Client: The target is the bacterial enzyme 2-amino-4-hydroxy-6-hydroxymethyldihydropteridine pyrophosphokinase.

Target sequence: MNRVFVSLGSNIDSERNLREAVRRLAASCRLLAVSPVYETAPVGNTEQPNYLNAAALVETELTAAELKERVLQVIEGELGRVRTEDKNAPRTIDLDIALYGDAVLDLGPRHIPDPDILRYPHVAVPLADLAPRLRHPETGQTLAEIVRGLPDVGLRRRENIHSSGDQTTDKE

Starting minibinder: RKYGNGGNMTDEELIENSLDASEDLFREAEDAEDLERRYEIPRRYLRARLPDEEAIAELDAMYEEFRR

This is the structural model for those sequences.
Amino acid sequence: MNRVFVSLGSNIDSERNLREAVRRLAASCRLLAVSPVYETAPVGNTEQPNYLNAAALVETELTAAELKERVLQVIEGELGRVRTEDKNAPRTIDLDIALYGDAVLDLGPRHIPDPDILRYPHVAVPLADLAPRLRHPETGQTLAEIVRGLPDVGLRRRENIHSSGDQTTDKE
Amino acid sequence: RKYGNGGNMTDEELIENSLDASEDLFREAEDAEDLERRYEIPRRYLRARLPDEEAIAELDAMYEEFRR
Repeated sequence: MNRVFVSLGSNIDSERNLREAVRRLAASCRLLAVSPVYETAPVGNTEQPNYLNAAALVETELTAAELKERVLQVIEGELGRVRTEDKNAPRTIDLDIALYGDAVLDLGPRHIPDPDILRYPHVAVPLADLAPRLRHPETGQTLAEIVRGLPDVGLRRRENIHSSGDQTTDKE
Repeated sequence: RKYGNGGNMTDEELIENSLDASEDLFREAEDAEDLERRYEIPRRYLRARLPDEEAIAELDAMYEEFRR
């Protein structure tokens, strides 16, 4: 059994697409945990919708290649056909292997661990929520340490949209 | 025992899997702080996405058992 962290991102019907991606991921792998969902404000002069990002921790006997080809790409295909008229539309769902156990490996053009863990808070923060003490196999830093070294880009935790001080404020 | 039919899970299946997985994750906790964090993640997820008072009560009871 392999423990795998999967990054999820969406900016079209994003709550539905994240929910649907989680359900499909859970049907193919043992779903252990799902992080809080984060919303990122657009950067620069963009009219794109805000992005929602999360992470999931799963267990599988699939190799990284099999997981990517048989599960993640299949789910992306199933959810990516929800819209038929989009010419310049963003992706409905992105699913990426962020970490595959403690392995360091290449799957064609993709590197695992995902280099974006070290670059973007919208990737690193959800992962650190799931496993703040986990050490990155290439840098030796914990995920919590990596997050502290990244710039503040205005991530907002989504589940607290109308209820300040309620369900999520006692979990900081 | 997983439900692999049709590539999608029902809410009830997701809840059951979350509770089963939480037991394993609690068992792996390094200390009381880590245990609490491992408890709060599924609790938040269930409350936000799959609200079921019985499931949350079961998760709470499980956490109290491991905390002793």

Consultant: All the structures and binding effects I describe are computed predictions, with no measurements behind them.

Client: The first trial puts A21->E + L25->F + E28->Q into the binder. What happens?

Consultant: The modelled interaction gets much weaker, so the starting design remains the reference, our best so far. There, A21 and L25 rest against target L32, and E28 forms a salt bridge with target R3. The variant has no reliable placement, so its contacts are unknown. Charge and bulk beside the leucine, or the neutralized acid, could be responsible.

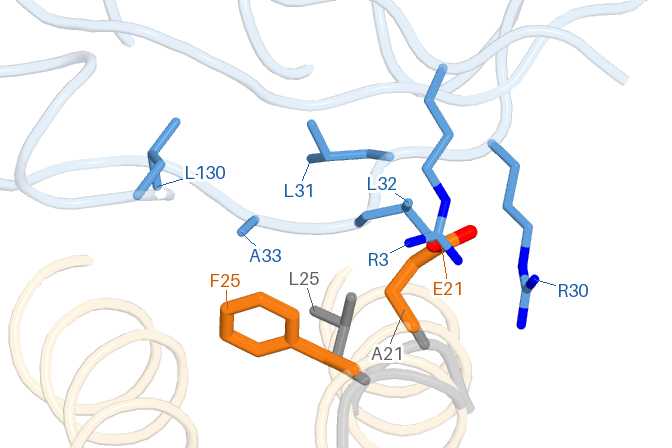
A21->E + L25->F near target R30 and L32, with old side chains gray, new ones orange and target residues blue. Throughout, dashed lines are the polar contacts of just the one model drawn; the discussion ignores those that don't recur across predictions.

Client: What about E33->R + E40->P + R44->F?

Consultant: Far weaker in the model, with no trustworthy pose. E33 pairs with target R133, which an arginine would probably repel. E40 has no steady contact, but proline can disrupt its helix. Phenylalanine also forfeits the salt bridge from R44 to target E159.

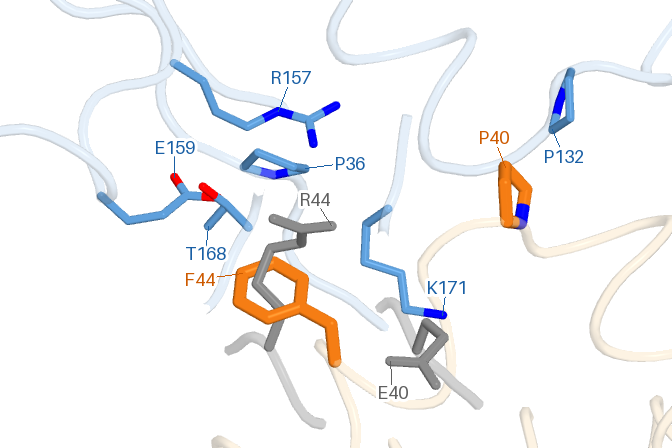
R44->F + E40->P near target P36, R157 and E159.

Client: And N8->D + D11->W + R37->Y?

Consultant: Predicted binding weakens sharply, and the placement becomes uncertain. In the reference, N8 hydrogen-bonds to target E20, D11 pairs with target R23, and R37 hydrogen-bonds to the backbone of target L130. Aspartate would face another acid, while neither aromatic ring offers the charge it replaces.

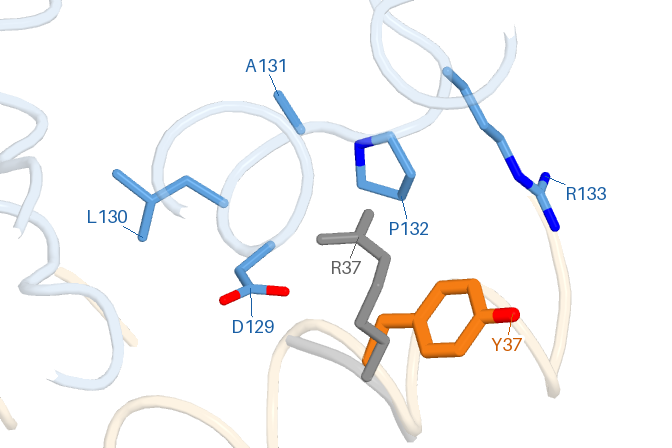
R37->Y beside target D129, L130 and P132.

Client: How does M9->F + E30->D + E36->A fare?

Consultant: It makes the modelled interaction much weaker, leaving no dependable pose. M9 lies against target A26 and A27, where a rigid ring may fit poorly. E30 reaches target R133, perhaps too far for aspartate. E36 has no lasting contact to lose.

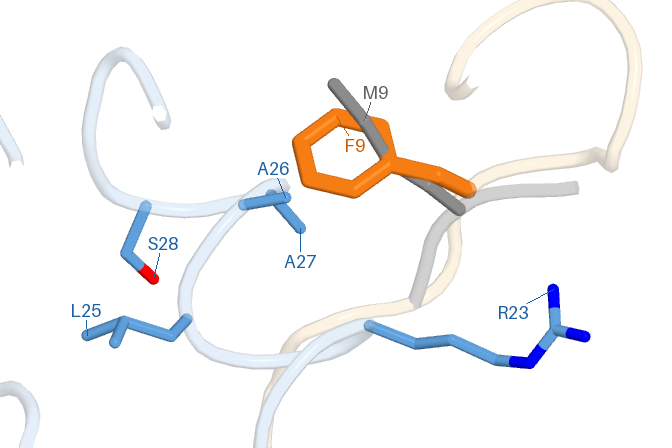
M9->F beside target R23, A26 and A27.

Client: What comes of Y3->F + N8->Y + T10->Q?

Consultant: A much weaker modelled interaction, with the binder shifted. Y8 loses the hold N8 has on target E20 and R23, F3 makes no steady contact, and Q10, like T10, only grazes R23. Binder S18 gains a hydrogen bond to the backbone of target L32, but the salt bridges from D20 to target R30 and E30 to target R133 disappear. Binder D24 also ends up near target E59, a like charge.

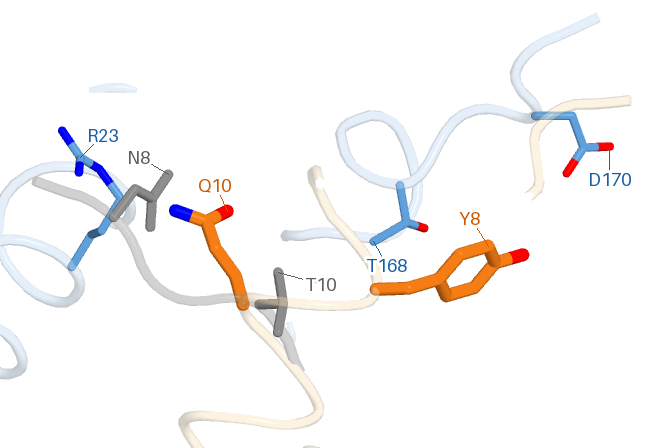
N8->Y + T10->Q near target R23.

Client: Next is Y3->R + T10->K + E40->F.

Consultant: The predicted interaction is far weaker, with no settled pose. Y3 and T10 only brush target A27 and R23, respectively, and E40 has no steady partner, so lost contacts explain little. Added positive charge near R23 may be unwelcome.

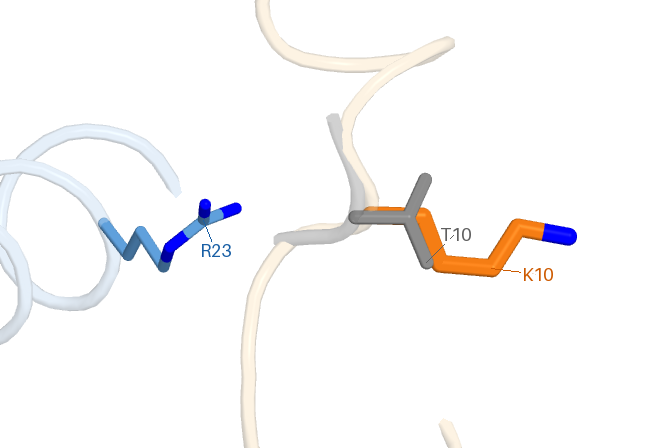
T10->K beside target R23.

Client: What does Y3->W + E28->M + E30->M do?

Consultant: It greatly weakens the modelled interaction, and the binder cannot be placed reliably. E28 and E30 pair with target R3 and R133, respectively. Methionine is similar in length but uncharged, so losing those salt bridges is a plausible cause, though the tryptophan may contribute.

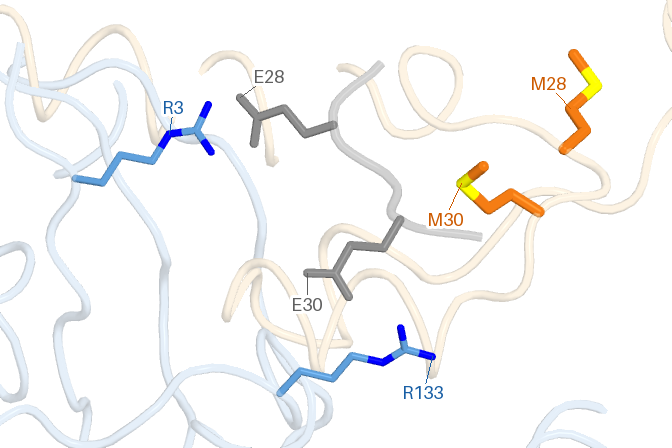
E30->M + E28->M near target R133 and R3.

Client: And D34->F + R44->S + R49->S?

Consultant: Much weaker by prediction, with an unresolved pose. D34 sits against target R133, where an acid seems more suitable than a ring. Serine removes the like charge that R44 holds near target R157, but also its bridge to target E159. R49 has no steady contact in this reference.

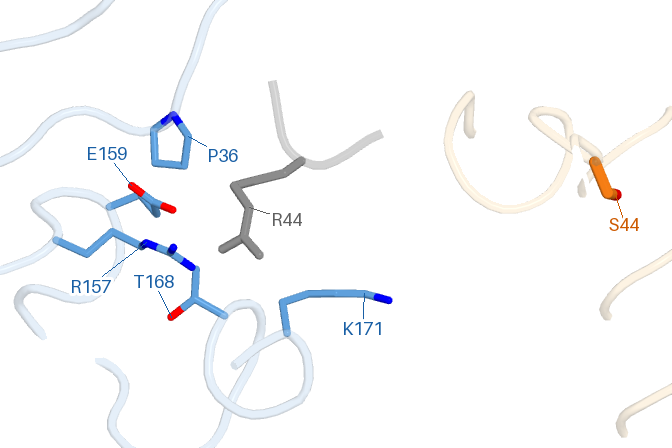
R44->S near target P36, R157 and E159.

Client: How about I15->V + R44->D + A48->N?

Consultant: The modelled interaction gets much stronger, and this becomes the reference, carrying all three replacements forward. D44 still rests on target P36 and, while giving up the bridge to target E159, forms one with target R157, turning a likely repulsion into attraction. Where A48 only skims E159, N48 lies against it and hydrogen-bonds to its backbone. Position 15 has no steady contact either way. I suspect positions 44 and 48 explain the gain, but neither is tested alone.

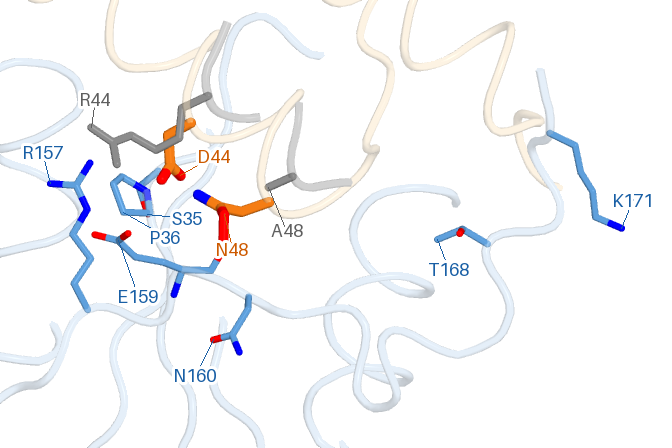
R44->D + A48->N near target P36, R157 and E159.

Client: From there, what about G7->L + D34->Y + R37->E?

Consultant: Predicted binding becomes far weaker, without a credible pose. In the new reference, R37 lies on target P132 and close to target R133, so an acid might seem attractive. However, the trial also replaces D34 beside R133 with a ring and adds bulk at G7, by target A27. Their effects cannot be separated.

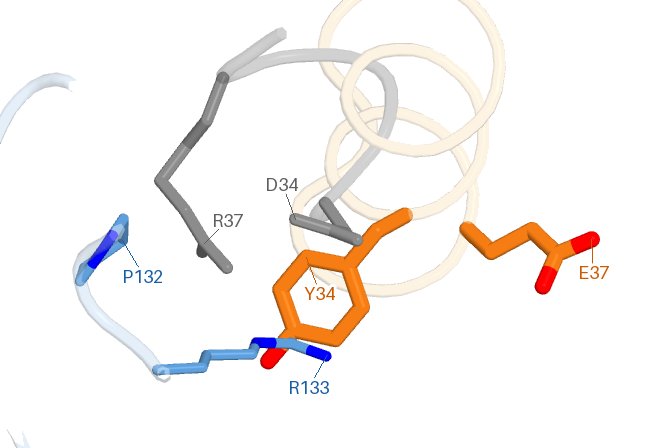
D34->Y + R37->E beside target P132 and R133.

Client: What follows from G4->A + D24->K + N48->V?

Consultant: The modelled interaction weakens greatly, and no convincing arrangement emerges. D24 pairs with target R30, which lysine would likely repel. Valine lacks the amide N48 offers the backbone of target E159, and alanine may restrict the loop where G4 makes a backbone hydrogen bond with target A27.

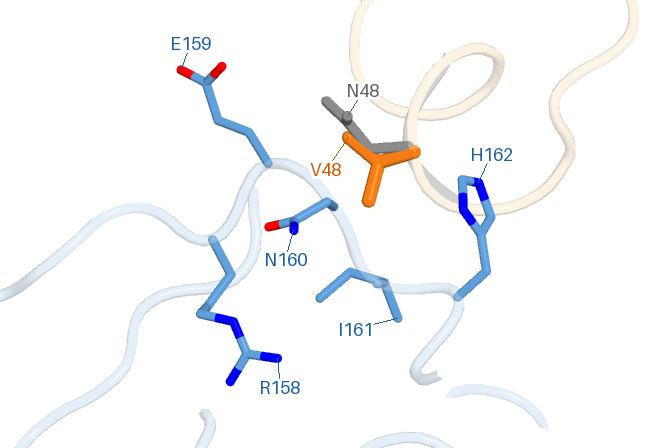
N48->V near target E159, N160 and I161.

Client: And Y3->Q + G4->N + N48->T?

Consultant: The modelled interaction is essentially unchanged, and the reference stays. Q3 and N4 lose touch with target A27. T48 drops the hydrogen bond and only skims target E159, I161 and H162, while D44 loses its contacts with target P36 and R157. The contacts do not explain this tolerance, and they caution against calling D44's bridge or N48's bond essential.

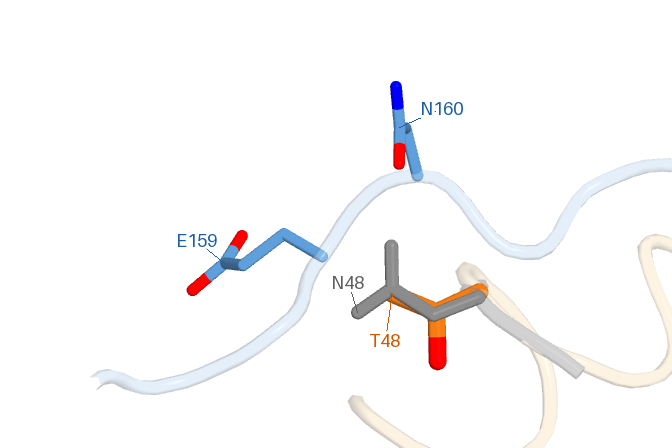
N48->T beside target E159 and N160.

Client: What is the result of N8->H + D24->L + D31->E?

Consultant: A large weakening of the predicted interaction, with no firm pose. Leucine cannot keep the bridge from D24 to target R30. Histidine may fit poorly where N8 meets target E20, R23 and R24, and glutamate preserves the charge D31 offers target R133 but changes its reach.

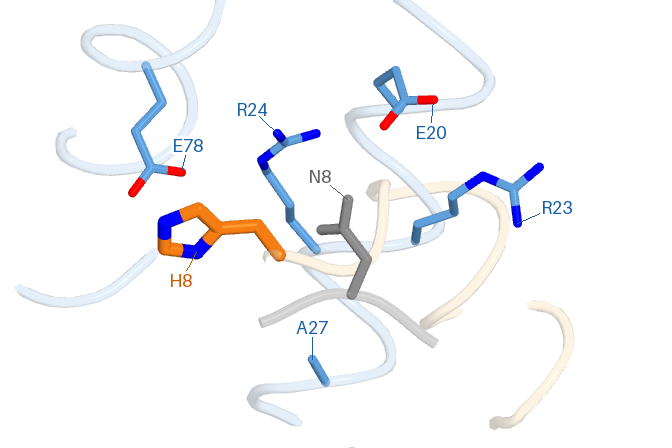
N8->H near target E20, R23 and R24.

Client: Suppose we take E30->Y + E33->D + R37->Q.

Consultant: The modelled interaction is much weaker and its geometry uncertain. E30 and E33 both bridge to target R133, so this removes one acid and shortens another. That may outweigh any relief from taking the positive charge of R37 away from R133.

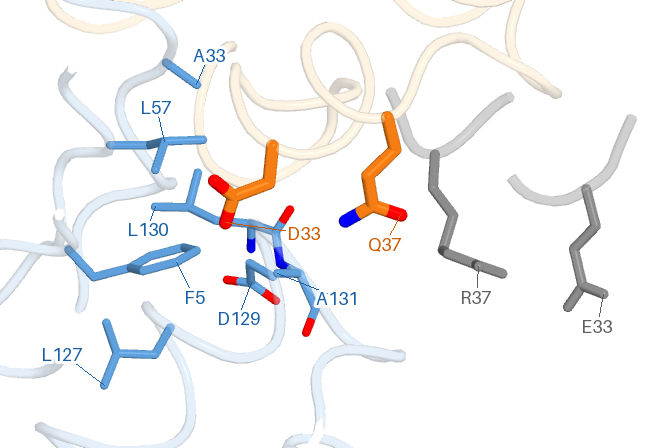
R37->Q + E33->D with target D129, L130 and A131.

Client: How does L14->F + D20->E + I41->N compare?

Consultant: It is far weaker in the prediction, and cannot be positioned with confidence. L14 leans on target R23, D20 pairs with target R30, and I41 covers target P36 and D129. Larger side chains could disturb the first two fits, while polar asparagine probably covers a proline less well than isoleucine does.

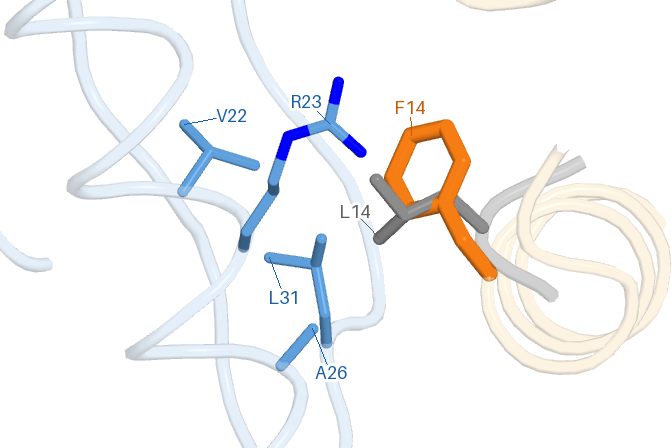
L14->F near target V22, R23 and A26.

Client: And Y3->E + N8->W + E33->Y?

Consultant: Modelled binding gets much weaker, with no clear pose. Y3 has only a glancing contact, but tyrosine at 33 forfeits the bridge to target R133. Tryptophan may be too large for the spot N8 occupies by target E20 and R23.

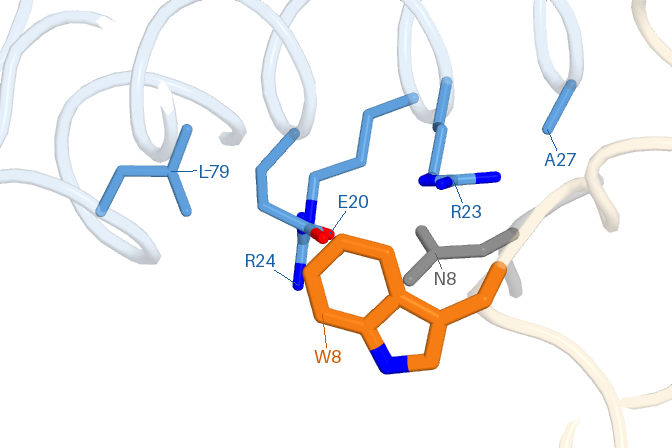
N8->W near target E20, R23 and R24.

Client: What about L14->V + D20->G + N48->F?

Consultant: Here the predicted interaction is far weaker, and the placement is doubtful. Valine shortens the reach of L14 toward target R23. Glycine removes the bridge from D20 to target R30 and may loosen the helix, while a phenyl ring cannot reproduce the hydrogen bond of N48.

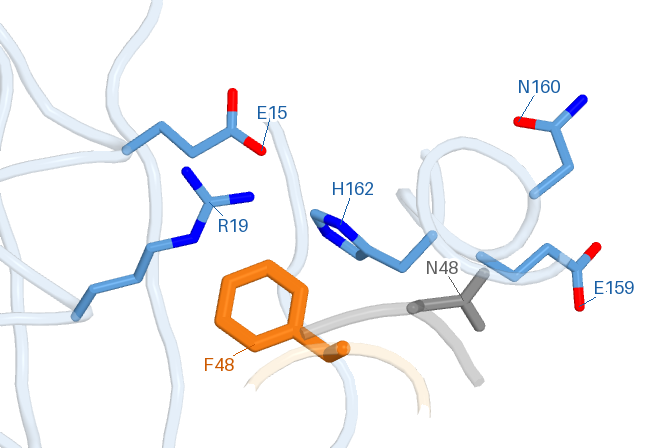
N48->F near target E159, N160 and H162.

Client: What happens with D31->E + R37->K + R49->Y?

Consultant: The modelled interaction weakens markedly, leaving no reliable pose. The first two replacements preserve charge but alter the shapes offered to target R133 and P132. R49 rests on target V37 and I161 in this reference, and a rigid ring may not fit there.

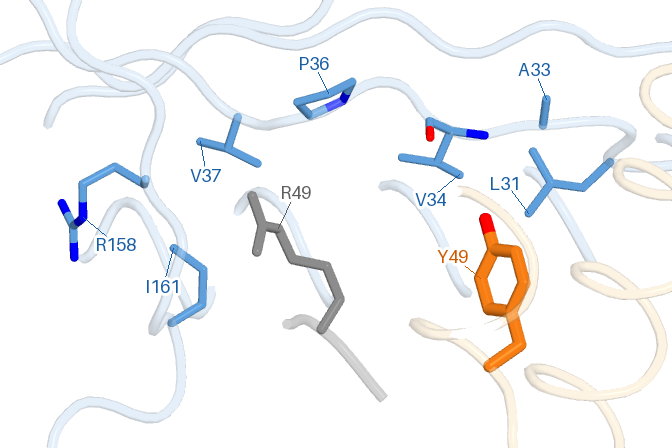
R49->Y near target P36, V37 and I161.

Client: And Y3->F + S18->I + R49->M?

Consultant: The modelled interaction gets stronger, and this becomes the reference. I18 rests on target L31, where serine has no steady contact. M49 keeps target V37 and I161 and adds target L18 and R19, suggesting that a flexible, uncharged chain suits this largely hydrophobic patch. F3 only brushes the target. Elsewhere, binder Y45 gains target V22 and N48 makes backbone hydrogen bonds with target I161 and H162, though N8 stops leaning on target R23 and R24. Better hydrophobic packing is a likely explanation, but no replacement is isolated.

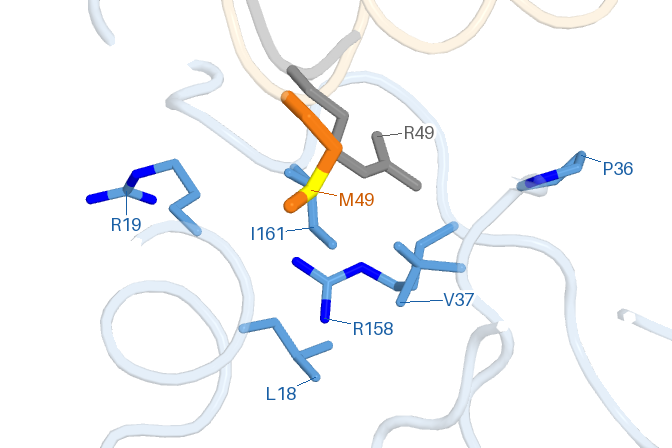
R49->M near target L18, R19, V37 and I161.

Client: Which design is best overall?

Consultant: That last one, whose modelled interaction is much stronger than the starting design's, with a confidently predicted interface. It carries Y3->F + I15->V + S18->I + R44->D + A48->N + R49->M.

Final sequence: RKFGNGGNMTDEELVENILDASEDLFREAEDAEDLERRYEIPRDYLRNMLPDEEAIAELDAMYEEFRR

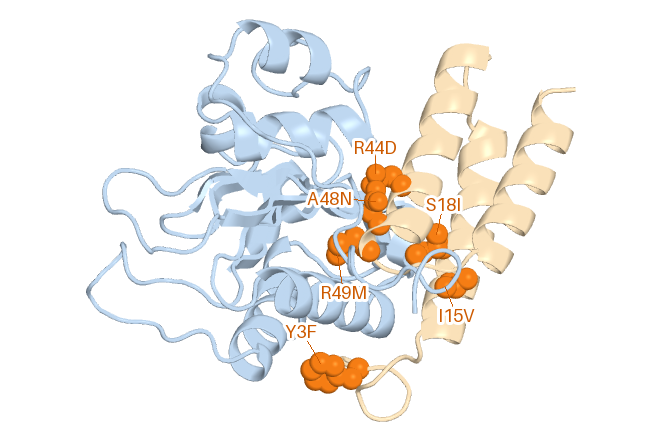
The whole final complex, with the target pale blue, the binder pale orange and side chains that differ from the start as orange spheres.

Client: So what does this target want from a binder?

Consultant: The predictions favor acids facing its arginines: binder D11 for target R23, D20 and D24 for target R30, E28 for target R3, E30, D31, E33 and D34 around target R133, and D44 for target R157.

They also favor mostly nonaromatic hydrophobic packing: binder M9 on target A26 and A27, I18 on target L31, A21 and L25 on target L32, I41 on target P36 and L130, and M49 on target V37 and I161. Binder Y45 does supply a ring, against target V22 and V34. Binder R37 and N48 hydrogen-bond to the target backbone around L130 and N160, respectively, although a variant with threonine at 48 holds level.

The predictions argue against neutralizing or reversing the acids, putting proline in a helix, or introducing large rings at binder positions 8, 9, 14, 25 and 49. Since every trial combines replacements, these preferences remain inferences for any single position.